Tuning a minibinder against BLOC-1-related complex subunit 7

A lone tyrosine stands out among the leucines, glutamines and other residues of a long helical site on the target, BLOC-1-related complex subunit 7 from Ciona. All structures and binding outcomes described here come from computation, not measurement.

Target sequence: MNSNLPPNTAKLQLANSSQVNVSDITTVVNQILKGSNSAVILGKAQQNLVTSETNINSSVQTFHKLSALVTHLNYQQEAITKSIKQTELVTAQLGGITHLLGNSNSN

The starting binder has 88 residues: STAAATVAVAASIIKNLKEKYDNQEKAAEIRGRSLRRPPGANPEADEEDLEELTRLWESNERKSRKIERLREELRELEREAEREARRN

Co-folded model of the target and the binder:
């Protein structure tokens, strides 16, 4: 006996239409968010590529800095060897002169 | 006198050797701080460190040449000391 569709049919159709519209809007928002996640993933991939290029450039700068420091380390090793050799030679020269002067300065 | 000249030349040689060793110690300190600095963090400081290392090395090369000239003077003084020893 409750087949009285006419009094509430417009309200049910509006409520149904509103619920379908909300469902459709929710579906569209989720698809936009899914597409936005893909754009975010692609944006992150692009940023990772830029970061990798920056890291590669930093590695080149590191290599140049290390190469220059190694060059100066080699200069330093040669300079230390020279200084030690000069010190040894001067010590021997002064020792010889001191001995000779000690013999002649026995006044 | 030969003794006085020897002391003067020796003092000059010792001063230059000490300055070379001091510069070598400074160079080691600069190299150490440059290695500890992250690459690219301060490119101006990296460049300044390399320039200072170069200046220290060039200064030591000049001091090495001066020491060699002073060692030649010591050879002359040694010959003079030999002459004095032989006369006595």
């Amino acid at each position: 006996m409750n087949s009285n569709l006419p009094p509430n049919t417009a309200k049910l159709q509006l409520a149904n239409s509103s619920q379908v519209n909300v469902s459709d809007i929710t579906t569209v928002v989720n698809q936009i968010l899914k597409g936005s996640n893909s754009a975010v993933i692609l944006g992150k991939a692009q940023q990772n590529l830029v970061t990798s290029e920056t890291n590669i450039n930093s590695s080149v700068q590191t290599f140049h800095k290390l190469s220059a420091l190694v060059t100066h380390l080699n200069y330093q090793q040669e300079a230390i060897t020279k200084s030690i050799k000069q010190t040894e030679l001067v010590t021997a020269q002064l020792g010889g002169i001191t001995h000779l002067l000690g013999n002649s300065n026995s006044n | 006198s030969t003794a006085a000249a020897t002391v003067a030349v020796a003092a000059s040689i010792i001063k230059n050797l000490k300055e070379k060793y001091d510069n070598q110690e400074k160079a080691a300190e600069i190299r150490g701080r440059s290695l500890r600095r992250p690459p690219g963090a301060n490119p101006e400081a990296d460049e300044e460190d390399l320039e200072e290392l170069t200046r220290l090395w060039e200064s030591n090369e000049r001091k090495s040449r001066k020491i060699e000239r002073l060692r030649e003077e010591l050879r002359e003084l040694e010959r003079e000391a030999e002459r004095e020893a032989r006369r006595n």

The binder lays two helices along the site, one on its tyrosine, Y75, and their connecting loop sits near the target's T62 and K65. Each round mutates the binder and compares it with the reference, the best design so far.

Round 1 introduces A27R+W57Y, which is predicted to underperform the reference. In the first helix, A27 only grazes the target's Q76, while W57 in the second rests on the target's Y75. Arginine adds reach and tyrosine offers a smaller ring, but the variant has no reliable pose, so the contacts leave the loss unexplained.

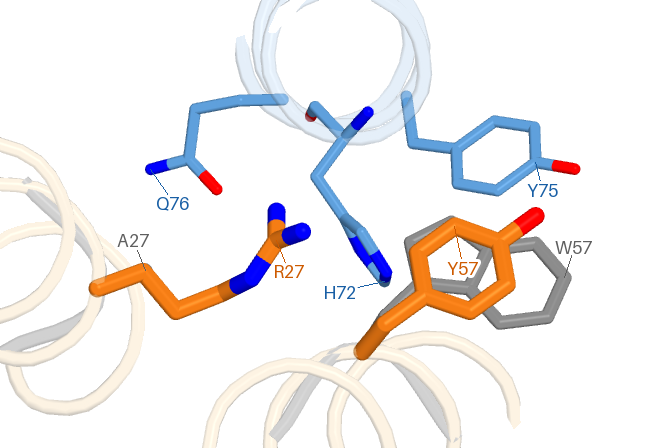
W57Y and A27R near the target's H72, Y75 and Q76, with old side chains in gray, new ones in orange and target residues in blue. Throughout, dashed lines are the polar contacts of just the one model drawn; the text counts only contacts that most of the models share.

In round 2, variant K20R+L50F behaves as a compromised binder in the model. K20, in the first helix, hydrogen-bonds to the target's S83 and Q86, and L50, in the second, lies against its A68 and L69. Both replacements are bulkier and may fit poorly, though their placement is uncertain.

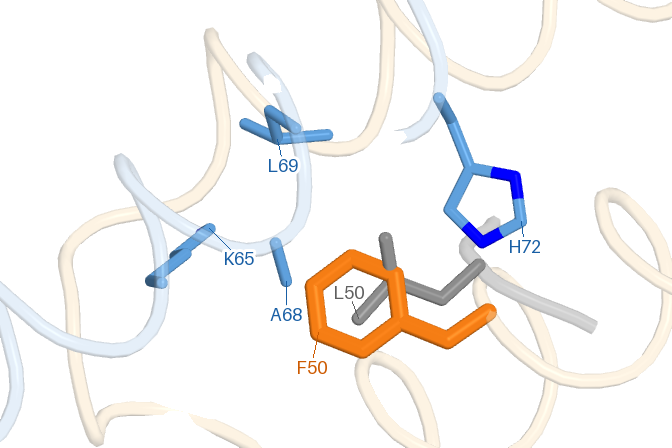
L50F beside the target's K65, A68, L69 and H72.

Round 3 tries E68K+E84V, and predicted binding is inferior to the reference. In the second helix, E68 hydrogen-bonds to the target's Q86, while E84 merely brushes its L101 and S104. Lysine cannot accept a hydrogen bond as glutamate does, a possible cost that no dependable pose confirms.

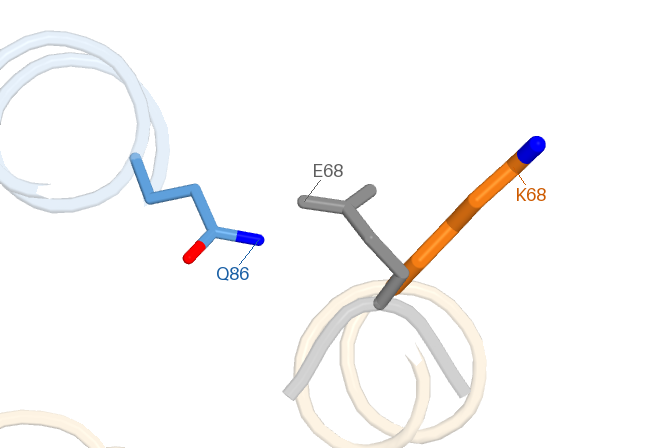
E68K beside the target's Q86.

In round 4, R37Y+P39Q+L74N+A81E renders the modelled binder far less sticky. In the loop, R37 bonds through its backbone to the target's K65 and P39 touches its T62. In the second helix, L74 meets the target's Q93, L94 and I97, and A81 its L100 and L101. The pose becomes uncertain, perhaps because polar groups now face these largely greasy patches.

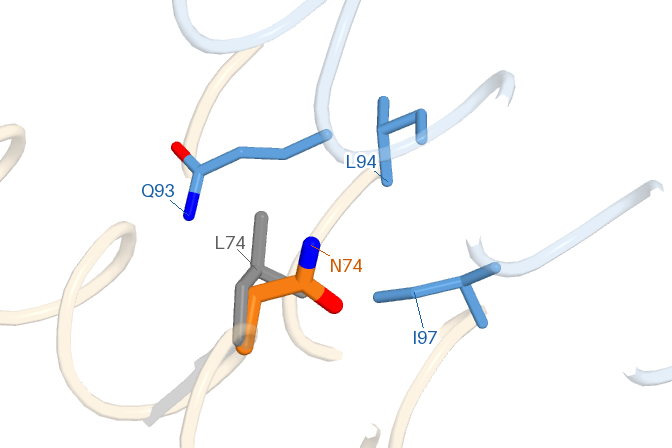
L74N with the target's Q93, L94 and I97.

The binder of round 5 carries K20M+E68Q and falls short of the reference in predicted binding. Both original residues hydrogen-bond to the target's Q86, from different helices. Methionine gives up lysine's amine, while glutamine remains polar but uncharged. Weaker bonding around that target glutamine is plausible, but the new contacts cannot be established.

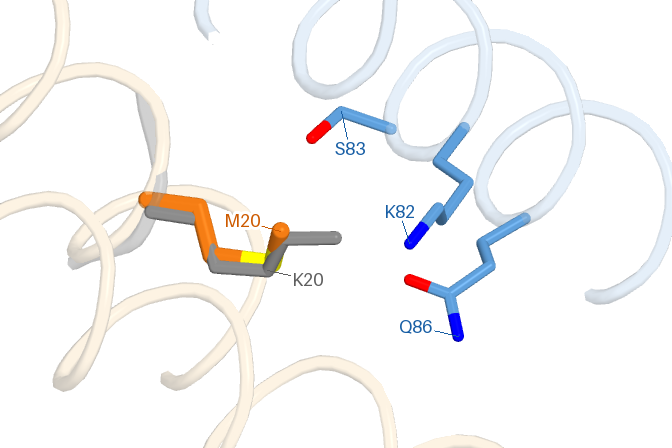
K20M near the target's K82, S83 and Q86.

Round 6 yields Q24M+L35M+P38K+E68L, a severely compromised binder by prediction. In the first helix, Q24 touches the target's Q76 and I80 and hydrogen-bonds to its Q76, A79 and S83, and L35 sits on its L69. The loop's P38 skims the target's K65, so lysine there could bring repulsion, while leucine at 68 cannot keep glutamate's bond. With no trustworthy pose, the blame stays shared.

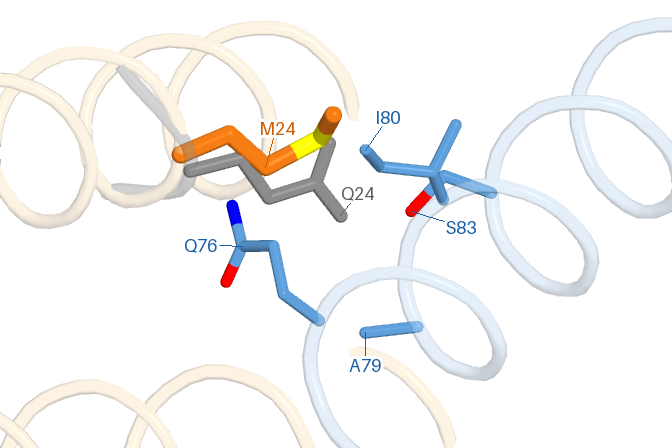
Q24M with the target's Q76, A79, I80 and S83.

In round 7, E61Y+L74K+E82Q+E84N is expected to make the binder far inferior. All lie in the second helix, where E61 forms a salt bridge with the target's K82 and E82 leans on its L100. Tyrosine cannot make that bridge, and lysine at 74 would bring charge to a hydrophobic patch. Either could contribute, but the complex is unresolved.

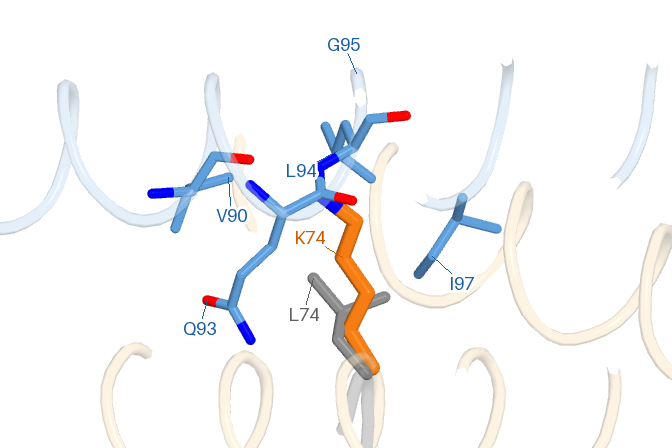
L74K among the target's V90, Q93, L94, G95 and I97.

With L17E+K20R+E68F+E84K, round 8 leaves the binder much less sticky in the prediction. L17, in the first helix, lightly touches the target's S83, Q86 and T87. The variant places a charge there and replaces K20 and E68, the nearby hydrogen-bonding pair. No convincing pose emerges, so disruption of this polar cluster remains an inference.

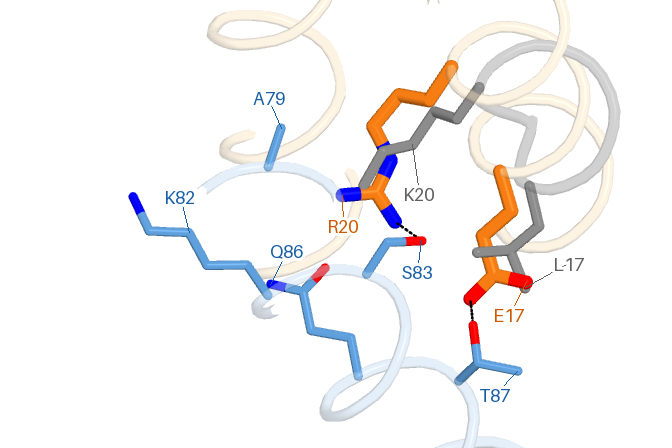
K20R and L17E near the target's A79, K82, S83, Q86 and T87.

Round 9 brings K20L+E61Q+S64T+E84D, computed to underperform the reference by a wide margin. S64, in the second helix, bonds through its backbone to the target's Q86, which threonine could in principle also do. Losing the amine of K20 and the salt bridge of E61 seems a likelier cost, although the variant cannot be placed reliably.

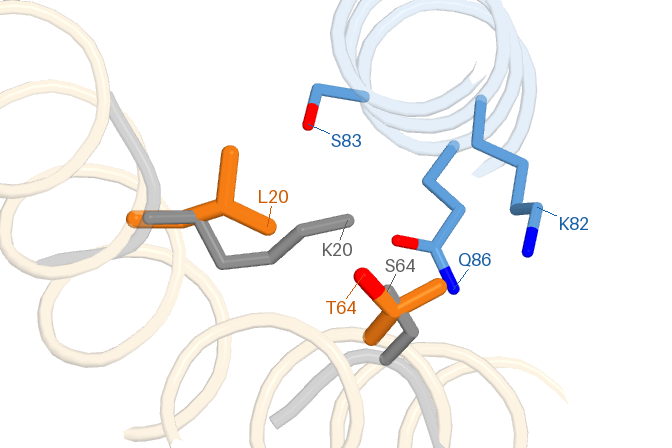
K20L and S64T near the target's K82, S83 and Q86.

Variant A3M+R37A+D46R+L50R, in round 10, is modelled as a poorer binder. A3, at the start of the first helix, only skirts the target's L101. D46, in the second, forms a salt bridge with the target's K65. Arginine would turn that attraction into repulsion, and L50R puts charge where leucine packed. These remain suspicions, since the pose is undetermined.

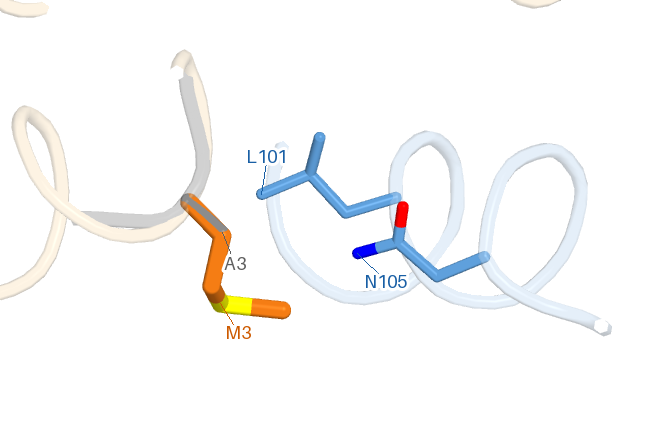
A3M near the target's L101 and N105.

Round 11 tests A27R+R31L, and predicted binding is far superior to the reference. Where A27 hardly reached the target's Q76, R27 hydrogen-bonds to it and to the target's H72, including that histidine's backbone. One turn along the first helix, R31 lay against the target's L73 and Q76, and L31 keeps that packing while adding H72.

Arginine's long arm suits these polar partners, and leucine suits the hydrophobic neighbor. A27R also appeared in round 1, with R31 still present, so it may benefit from losing that nearby positive charge, though neither mutation is tested alone. This pair becomes the reference.

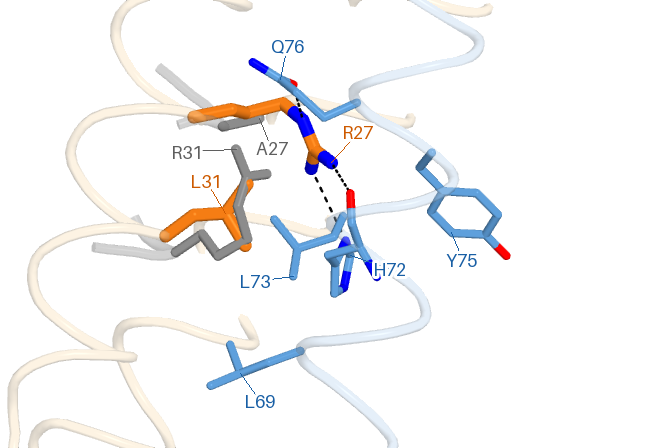
R31L and A27R with the target's L69, H72, L73, Y75 and Q76.

In round 12, A3D+L35I+L74Q+E82S makes the binder far less sticky, according to the model. Isoleucine changes the shape that L35 presents to the target's L69, and the other mutations alter residues facing its stretch from Q93 to L101. The pose is again uncertain, but L74Q echoes rounds 4 and 7, where polar replacements of this leucine also accompany large losses.

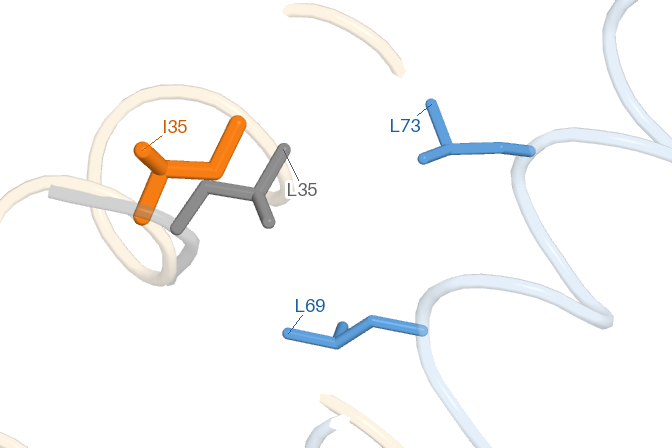
L35I beside the target's L69 and L73.

Round 13 gives a binder carrying R27A+A28L+L31M+E78R, predicted to trail the reference badly. Alanine cannot supply the side-chain bonds that R27 makes to the target's H72 and Q76. The other mutations enlarge A28, which grazes that glutamine, and replace L31 and the second helix's E78, which rests on the target's I97. Losing R27 is a plausible cause, but there is no firm pose to check.

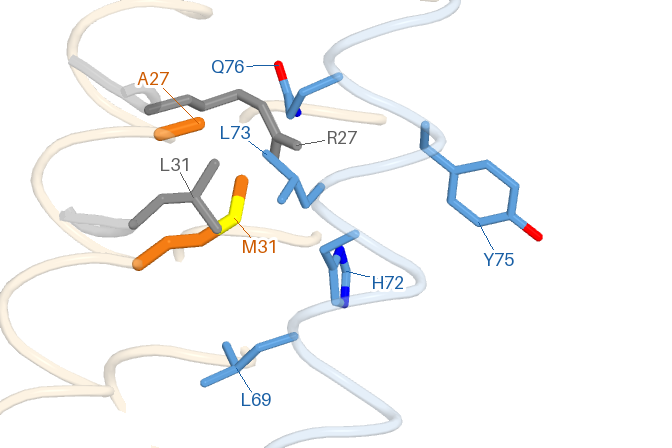
L31M and R27A with the target's L69, H72, L73, Y75 and Q76.

In round 14, variant K20L+S64Q+E78P+E82Y behaves as a greatly weakened binder in the calculation. It removes the amine of K20 and enlarges S64, both beside the target's Q86. Proline at 78 also lacks the backbone hydrogen a helix needs and may kink it near the target's I97. The resulting contacts are unknown.

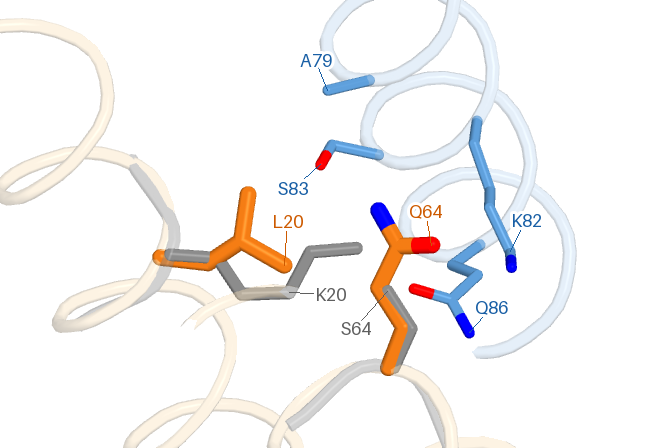
S64Q and K20L near the target's A79, K82, S83 and Q86.

Round 15 applies T2V+Q24V, which is expected to make the binder superior to the reference. At the start of the first helix, V2 touches the target's L101 as threonine did, with a methyl replacing the hydroxyl. V24 loses glutamine's hydrogen bonds to the target's A79 and S83, but keeps the backbone bond to Q76 and the packing on I80. Compact nonpolar groups may suit these hydrophobic partners better. Both mutations are carried forward.

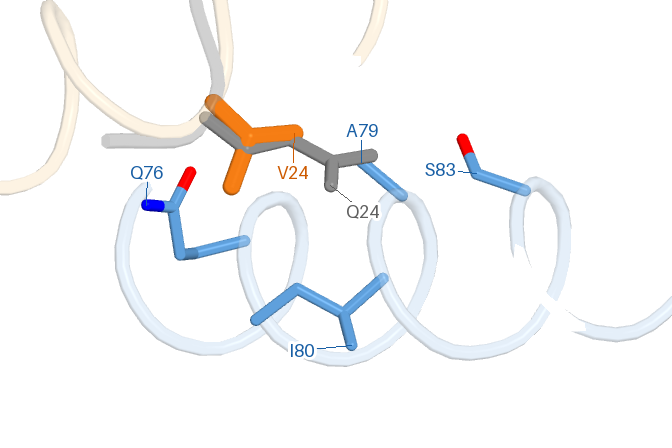
Q24V with the target's Q76, A79, I80 and S83.

In round 16, R37D+R71N+E78M+E82L sharply reduces predicted stickiness. R71, in the second helix, stretches across the target's L89, V90 and Q93 and hydrogen-bonds to the last. Asparagine is probably too short to do the same. Aspartate at 37 would remove a like-charge encounter with the target's K65, but any benefit is hidden in a variant with no settled pose.

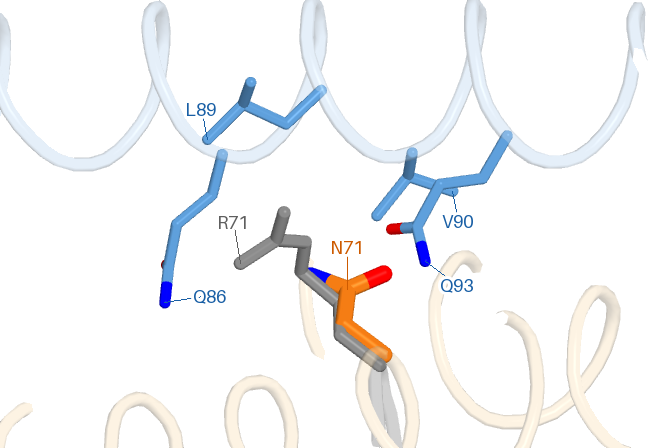
R71N with the target's Q86, L89, V90 and Q93.

The round 17 binder, carrying L50F+E68L, is computed to underperform the reference greatly. L50 now packs on the target's A68, and E68 still bonds to its Q86. A ring may crowd the first contact, and leucine cannot form the second. No pose is reliable, but each mutation has already appeared in a losing combination.

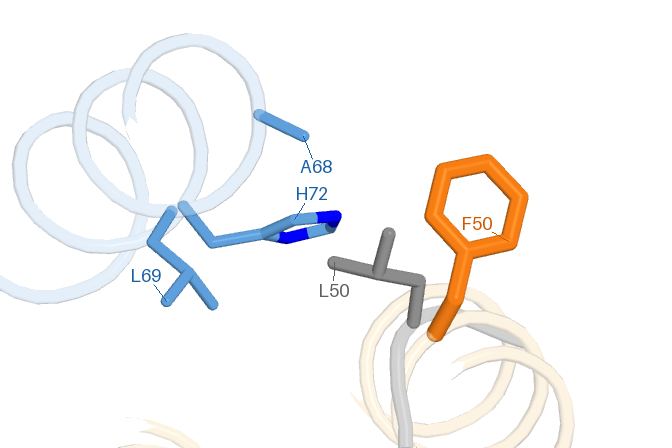
L50F beside the target's A68, L69 and H72.

In round 18, variant S12E+Y21D+W57Y+E82R is modelled as an improved binder. In the first helix, position 12 has no stable target contact before or after. Y21 packed on the target's S83 and hydrogen-bonded to its backbone and to T87, whereas D21 only grazes S83. Y57 and R82 keep the old contacts with the target's Y75 and L100. The contacts do not explain the gain, but W57Y, part of the round 1 loss, is evidently tolerable here. This variant becomes the reference.

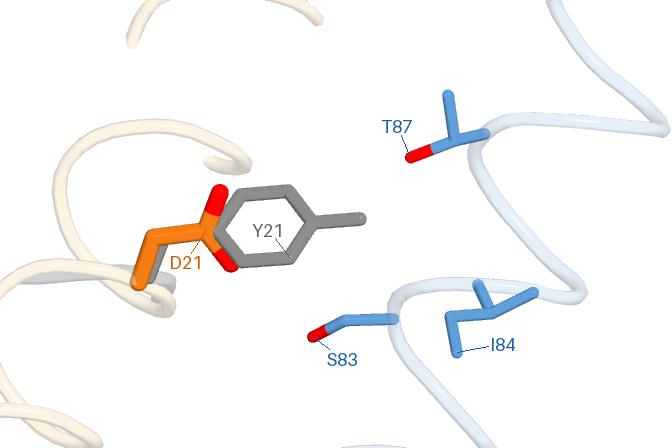
Y21D near the target's S83, I84 and T87.

The best design overall is this last variant, which carries T2V+S12E+Y21D+Q24V+A27R+R31L+W57Y+E82R. It has a confidently modelled interface and is predicted to bind far better than the start.

Final sequence: SVAAATVAVAAEIIKNLKEKDDNVEKRAEILGRSLRRPPGANPEADEEDLEELTRLYESNERKSRKIERLREELRELEREARREARRN

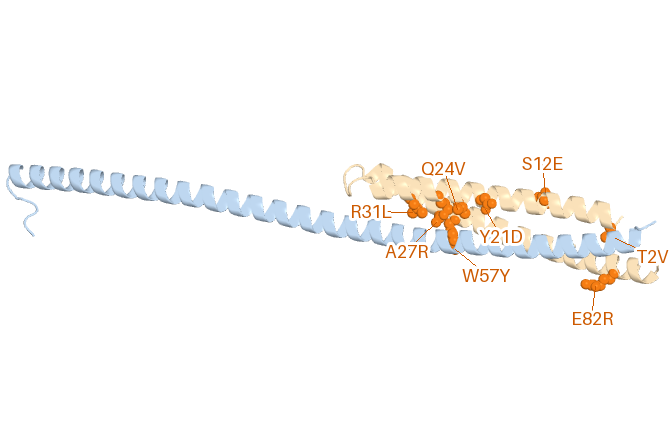
The whole final complex, with the target in pale blue, the binder in pale orange and side chains that differ from the start as orange spheres.

For this target, the predictions favor nonpolar packing along the helix, interspersed with well-placed polar partners. The binder's V2, A10, I13, V24, L31, L35, L50, L53, L74 and A81 provide the packing, with an aromatic ring at 57 against the target's Y75. Around the target's H72, L73 and Q76, they favor arginine at 27 together with leucine at 31, the pairing behind the one large predicted gain.

The favored designs also keep K20 and E68 bonding to the target's Q86, the long R71 across its L89 to Q93, and the acidic D46 and E61 opposite its K65 and K82. The predictions argue against replacing these, putting polar residues at 74, or placing phenylalanine or arginine at 50. Because mutations always came in groups, these preferences are inferred from combinations, and none is established for a single position.